The starting design was a 92-residue minibinder set against a DUF6973 domain-containing protein from Mycobacteroides abscessus. All the structures and outcomes described here were computed, and none has been tested at the bench.

Target sequence: MNPVDCSRSQSSPQKAVDESKKAFPESQNEFDNRLDAARHCIWQGLMTEMANQDFAKRMGYAHEIDSPSPTAGPRKMDEHNNDIGQAIGLQNEGNQQAIIDQCITKATSAAIVPNMDTIADLSAYAGQLVAMRPN

Starting binder: MERARLAELIFAYFSIFASEILREDDDRALEGFKRILAFLLDGEPDSATLRRAEDDPNVLIFRWREGDERFRARFYFDDDGDLESLRLEEIS

Co-folded model of the target and the binder:
Amino acid sequence: MNPVDCSRSQSSPQKAVDESKKAFPESQNEFDNRLDAARHCIWQGLMTEMANQDFAKRMGYAHEIDSPSPTAGPRKMDEHNNDIGQAIGLQNEGNQQAIIDQCITKATSAAIVPNMDTIADLSAYAGQLVAMRPN
Amino acid sequence: MERARLAELIFAYFSIFASEILREDDDRALEGFKRILAFLLDGEPDSATLRRAEDDPNVLIFRWREGDERFRARFYFDDDGDLESLRLEEIS
């Protein structure tokens, strides 16, 4: 038998964490900033490429339930950025590095929306990653 | 789906629910695993069972069948109840 091992350090969530931290070393934390946008984009893109978009959506929902946001803004941001990551995954079948690279590029130019808790939706930012602050 | 890809997706899902799964009774954990396999494999797994390893309560063992092939997934949790690793294998 040829067993397959997967460890925490080699998993897609950890890969998204490692790559986003590497790209945004100036971040003060991992919440609601461009690093966070990159992490969600990469994670969701990799899940979509490896399985399908519906699985990535279910994973995103489960993750948000496990780490609930105190206000509506961070959840609004995450749902928006997850959708963009999923689209990148669909567009890059068989090429995980392209998913990572495109997510980092989009996170670098993410729209900064500090009033995210108070706006109705993020439709003005279609196709664009968003963050509540740059760092 | 390749086994490496399947293992990564199973790991990703269970890592989110690691502490809940370890504290759930075996029937609830089994139903969760079956639900994920059905989604990933586009069909319900046959003869699925779950048990804890006899010599290590931090190891959960799922077994199931896909046609004539039999599979085993071992989930290794650390002492904090977080999922540390997964081993997926076809058993003869």

The binder's fourth strand paired with the target's N-terminal segment, making backbone hydrogen bonds from Glu84, Leu86 and Leu88 to target Arg8, Cys6 and Val4. Its first helix lay across a largely hydrophobic target surface including Trp43, Met47, Met50 and Met59, while its second helix rested against target Phe55 and Arg58.

## Trial 1: A4W+D78F+S85L

With A4W+D78F+S85L, the modelled interface deteriorated sharply. Binder Ala4 had grazed target Val4, Ser85 had rested on target Ser7, and loop residue Asp78 had formed a salt bridge with target Arg8. The variant could not be placed reliably, perhaps because of the added bulk or the lost charge pair.

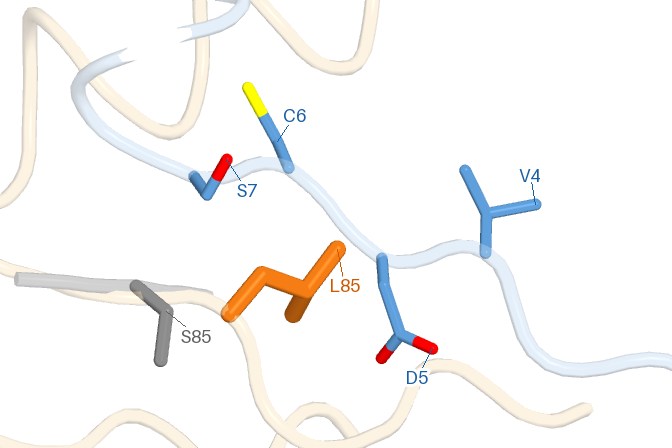
S85L laid onto the earlier pose near target Val4 to Ser7, with the old side chain gray, the new one orange and target residues blue. Only one of the repeated predictions is pictured each time, with dashes for its possible hydrogen bonds; the text goes by what most predictions agree on, which may be fewer bonds.

## Trial 2: F11T+F39M

F11T+F39M left the modelled interface essentially level, and the starting design stayed. Binder Phe11 had covered target Cys6, Ser7, Arg8 and Ser11, whereas threonine only brushed Cys6 and Pro13. Binder Met39 traded target Phe55 for Met59. The pose shifted, and binder Tyr13 reached target Trp43 and His63, possibly compensating.

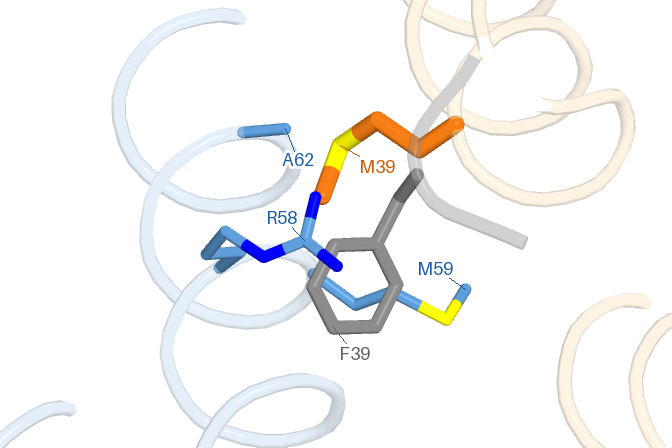
F39M beside target Arg58, Met59 and Ala62, with the old binder laid onto the new pose.

## Trial 3: A7D+L88I

The modelled interface deteriorated badly after A7D+L88I, leaving no trustworthy pose. Binder Ala7 had sat close to target Val4 and Cys6, an unpromising place for a carboxylate. Branching at binder position 88 may also have disturbed its backbone pairing with target Val4.

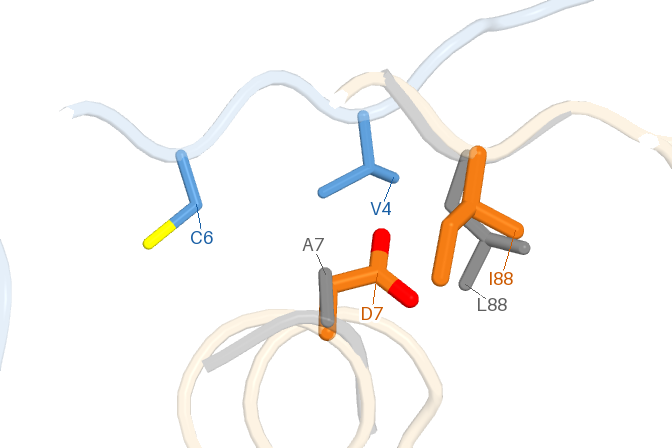
L88I and A7D laid onto the earlier pose beside target Val4 and Cys6.

## Trial 4: L9W+I16D+S85Y

L9W+I16D+S85Y made the modelled interface deteriorate, and the binder's placement became uncertain. Its Ile16 had nestled among target Trp43, Met59, Ala62 and His63, where burying an aspartate would probably be costly. The large rings at binder positions 9 and 85 could have contributed too.

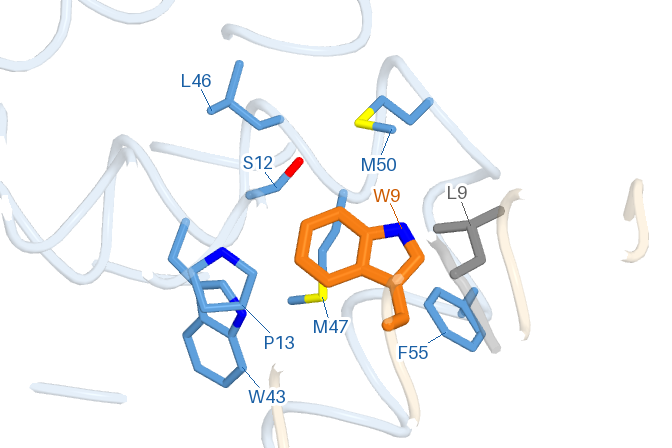
L9W with target residues including Trp43, Met47, Met50 and Phe55.

## Trial 5: L9F

With L9F alone, the modelled interface deteriorated. Leu9, on the binder's first helix, had fitted against target Met50, Ala51 and Phe55. Phenylalanine kept the hydrophobic character, so shape may have been the difficulty, but there was no dependable pose to inspect.

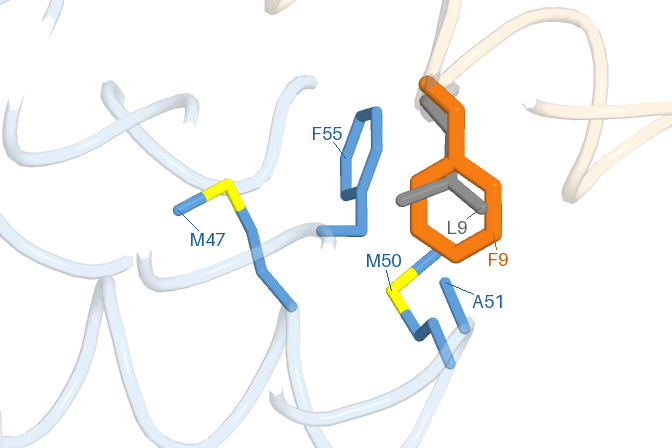
L9F near target Met47, Met50, Ala51 and Phe55.

## Trial 6: A12L+E90K

A12L+E90K improved the modelled interface greatly and became the best design so far. On the first helix, binder Leu12 kept alanine's contacts with target Pro13 and Met47 and extended to Trp43 and Leu46. The pose shifted, bringing binder Tyr13 against target Trp43. Binder Lys90, like the glutamate before it, hardly reached target Met1. Fuller hydrophobic packing at position 12 is the likelier explanation, although neither replacement was tried alone.

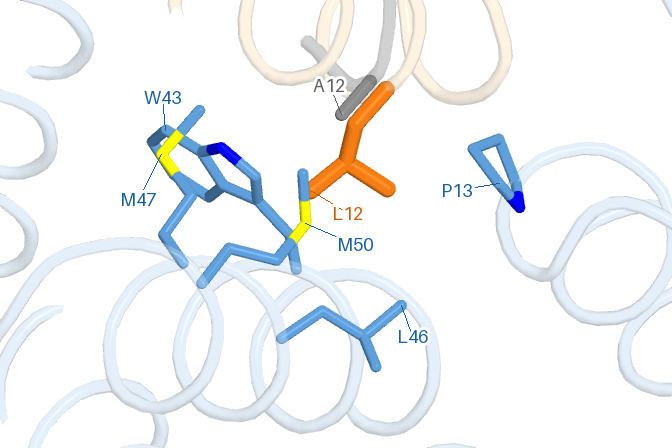
A12L among target Pro13, Trp43, Leu46 and Met47, with the old binder laid onto the new pose.

## Trial 7: E20I+F39W

After E20I+F39W, the modelled interface deteriorated markedly. In the best design so far, binder Glu20 lay against target Glu30 and Phe31 and made a salt bridge with target Arg39; isoleucine held none of these. Binder Trp39 gained target Phe55 but left Met59 and Ala62. Either change could have been responsible.

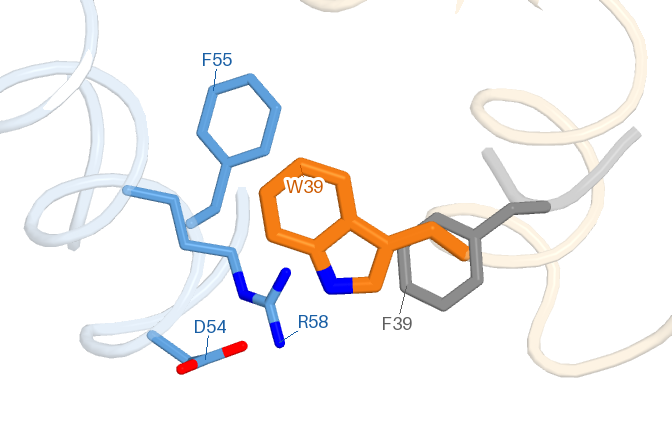
F39W near target Asp54, Phe55 and Arg58, with the old binder laid onto the new pose.

## Trial 8: F39V

With F39V, the modelled interface improved substantially, and the replacement was carried forward. On the second helix, binder Phe39 had contacted target Arg58, Met59 and Ala62; valine contacted Phe55, Arg58 and Met59. Binder Arg35 now hydrogen-bonded to the backbone of target Ala62 and leaned on Ile65, while binder Asp42 paired with target Arg58. The compact side chain probably let this helix settle more favorably.

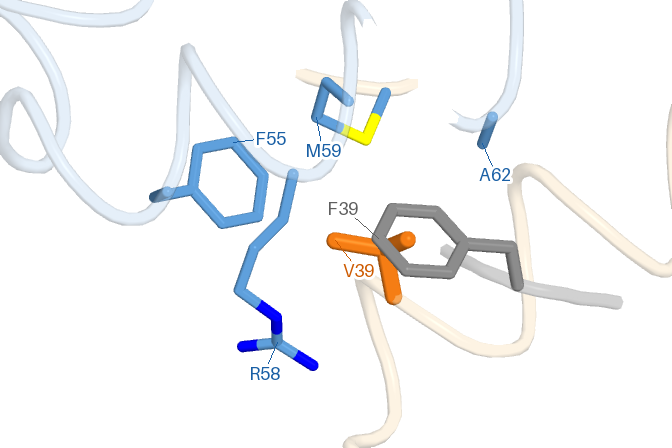
F39V beside target Phe55, Arg58, Met59 and Ala62.

## Trial 9: F17H+R35Y

F17H+R35Y caused the modelled interface to deteriorate steeply. Binder Phe17 had sat among target Arg39, His40, Trp43 and His63, but the more polar histidine merely skimmed Ala62. Binder Tyr35 turned to target Arg58, giving up arginine's bonds to Ala62 and Asp66. The pose moved, and binder Leu12 lost target Trp43 and Leu46.

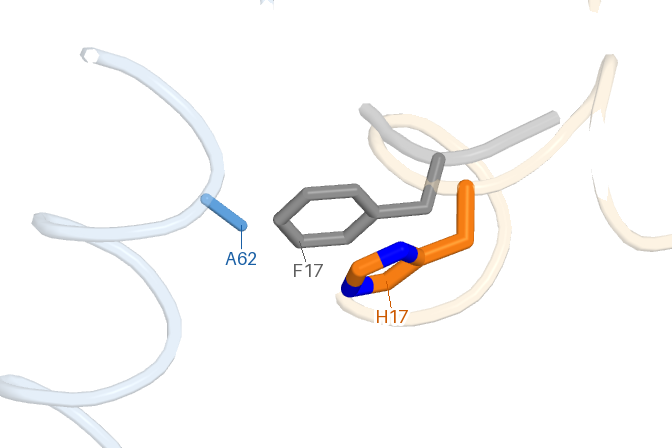
F17H near target Ala62, with the old binder laid onto the new pose.

## Trial 10: I36L

The modelled interface deteriorated with I36L. On the second helix, binder Ile36 had touched target Met59, Ala62 and His63, while leucine kept only Met59. Neighboring binder Arg35 also lost its hydrogen bond to target Ala62. Since the two side chains are isomers, the position of the branch apparently mattered.

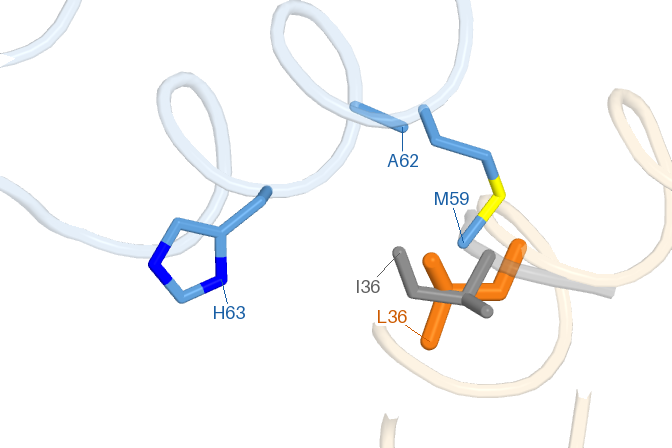
I36L beside target Met59, Ala62 and His63.

## Trial 11: E20Y

E20Y brought a large deterioration of the modelled interface. The binder's tyrosine lay against target His63, abandoning Phe31 and the salt bridge with Arg39, and binder Ser19 lost its hydrogen bond to target Glu30. The glutamate's attraction to target Arg39 seems to have outweighed its repulsion from Glu30.

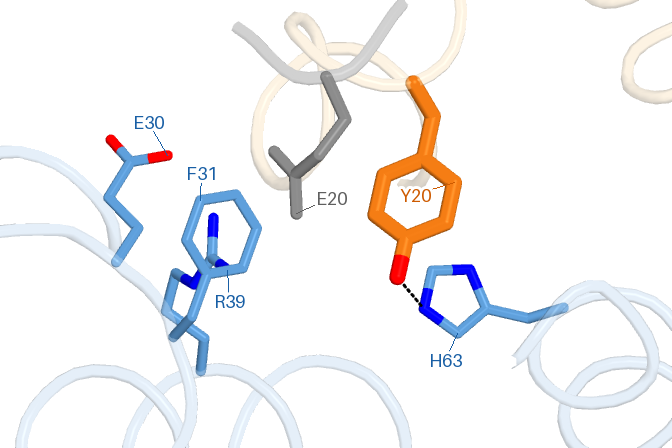
E20Y with target Glu30, Phe31, Arg39 and His63.

## Trial 12: A38G+E84M+L86K

With A38G+E84M+L86K, the modelled interface deteriorated severely. Binder Met84 still touched target Arg8 but lost the backbone hydrogen bond, and binder Lys86 let go of target Cys6 altogether. Weakened strand pairing is a plausible cause. Binder position 38 made no lasting contact either way, though glycine could have loosened its helix.

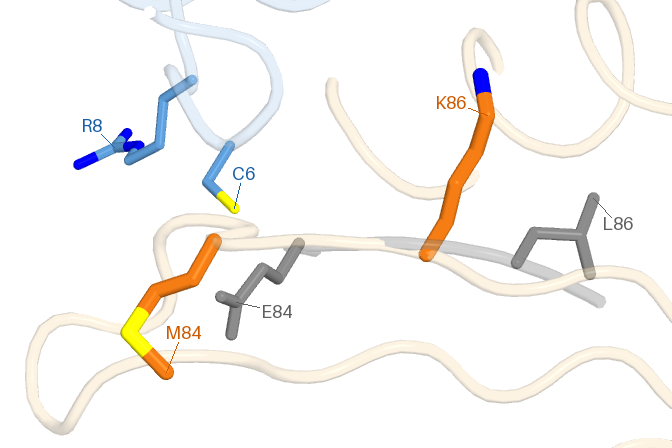
E84M and L86K near target Cys6 and Arg8.

## Trial 13: F17Y+E20L+E84Q

The modelled interface deteriorated greatly after F17Y+E20L+E84Q. Binder Tyr17 left the site around target His40 and Trp43 for Ala62, perhaps because its hydroxyl did not fit. Binder Leu20 could not form the salt bridge with target Arg39. Binder Gln84 retained its backbone bond to target Arg8, so suspicion falls mainly on the helix replacements.

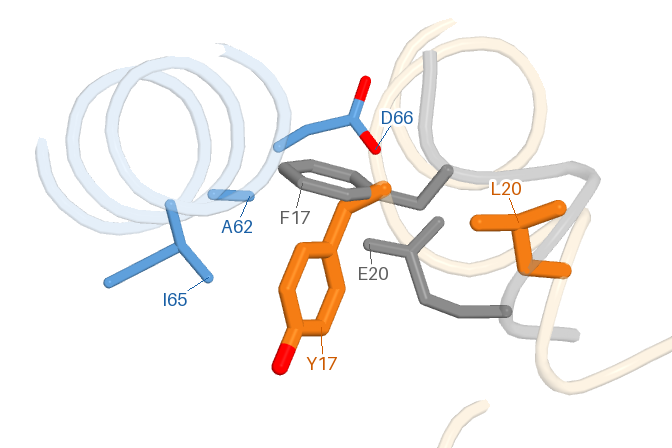
F17Y and E20L near target Ala62, Ile65 and Asp66, with the old binder laid onto the new pose.

## Trial 14: R3L+L9F+D42G

R3L+L9F+D42G improved the modelled interface, giving a new best design so far. Binder Phe9 kept target Met50 and Phe55 and added Ala51. Binder Leu3 lay against target Asn2 and Val4, losing arginine's hydrogen bond to Asn2, while binder Lys90 gained a backbone bond to that residue. Binder Gly42 gave up the salt bridge with target Arg58. L9F alone had harmed the starting design, so its effect may depend on the intervening changes, or its companions may have supplied the gain.

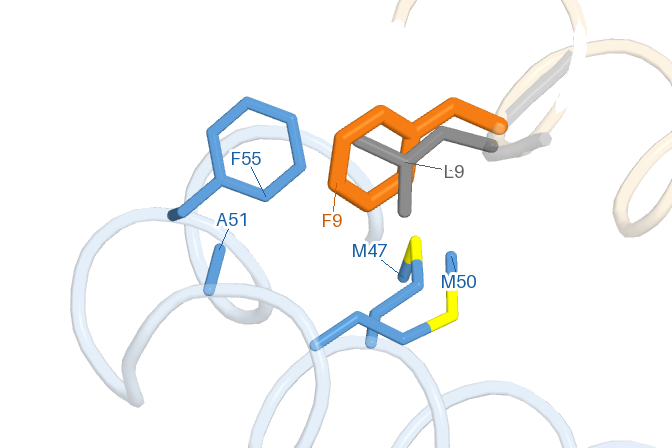
L9F beside target Met47, Met50, Ala51 and Phe55.

## Trial 15: L40H+E84D+L86T

Following L40H+E84D+L86T, the modelled interface deteriorated sharply. Binder Leu40 had covered target Phe55 and Met59, whereas histidine scarcely met Phe55. Binder Thr86 kept its backbone bond to target Cys6 but lost the packing there. A new salt bridge from binder Asp84 to target Arg8 apparently could not repay these hydrophobic losses.

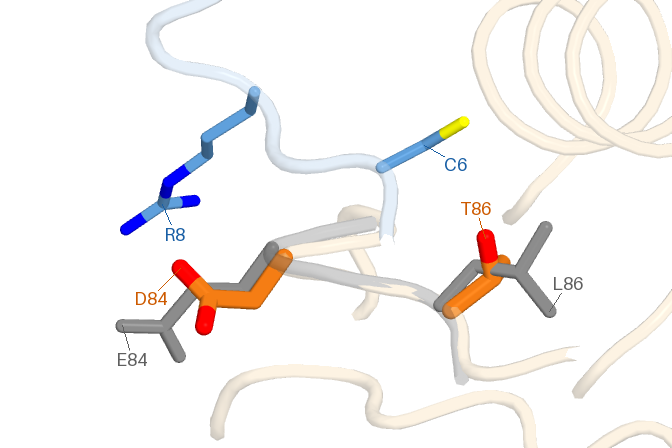
E84D and L86T beside target Cys6 and Arg8.

## Trial 16: I16V+E89D

I16V+E89D made the modelled interface deteriorate considerably. Binder Val16 retained isoleucine's contacts with target Arg39 and Trp43, while the shorter binder Asp89 nearly lost target Pro3. Along the same strand, binder Leu86 stopped packing against target Cys6, and binder Lys90 lost its bond to target Asn2. These modest changes do not fully explain so large an effect.

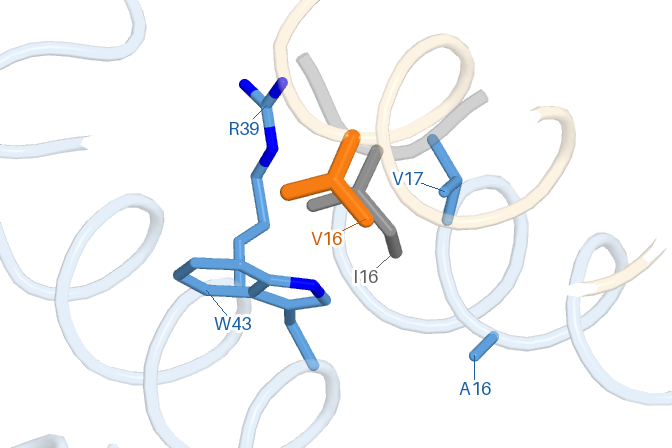
I16V near target Ala16, Val17, Arg39 and Trp43.

## Trial 17: F11L+S19V

With F11L+S19V, the modelled interface deteriorated. Binder Phe11 had spanned target Cys6, Ser7, Arg8 and Pro13, but leucine reached only Pro13. Binder Val19 exchanged serine's hydrogen bond to target Glu30 for packing against Glu30 and Phe31, probably a poor trade beside a carboxylate.

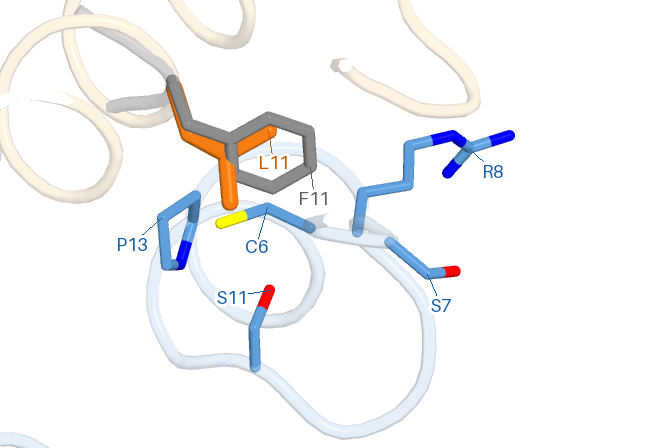
F11L with target Cys6, Ser7, Arg8, Ser11 and Pro13.

## The resulting design

The overall best came from trial 14 and carried R3L+L9F+A12L+F39V+D42G+E90K. Its modelled interface was greatly improved over the start and was predicted with confidence.

Final binder: MELARLAEFIFLYFSIFASEILREDDDRALEGFKRILAVLLGGEPDSATLRRAEDDPNVLIFRWREGDERFRARFYFDDDGDLESLRLEKIS

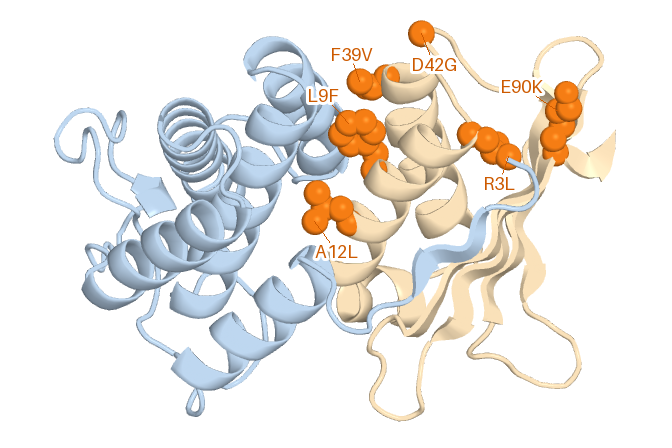
The whole final complex, with the target pale blue, the binder pale orange and side chains that differ from the start as orange spheres.

## What this target wants

The predictions favor a binder strand paired with the target's N-terminal segment through positions 84, 86 and 88, with leucine at 86 covering target Cys6. On the binder's first helix, they favor hydrophobic Leu12, Ile16 and Phe17 around target Trp43, and Glu20 opposite target Arg39. Binder Phe11 made broad contacts, although threonine was tolerated in one early combination, and Phe9 is supported only alongside other replacements.

On the binder's second helix, the predicted preference is for compact Val39, β-branched Ile36 and nonpolar Leu40 over the target's Phe55 and Met59 patch, with binder Arg35 reaching target Asp66. Single replacements argue against tyrosine at binder position 20 and leucine at 36. Combined replacements, less conclusively, argue against charged or more polar side chains at binder positions 7, 16, 17, 40 and 86, and against tryptophan at 39.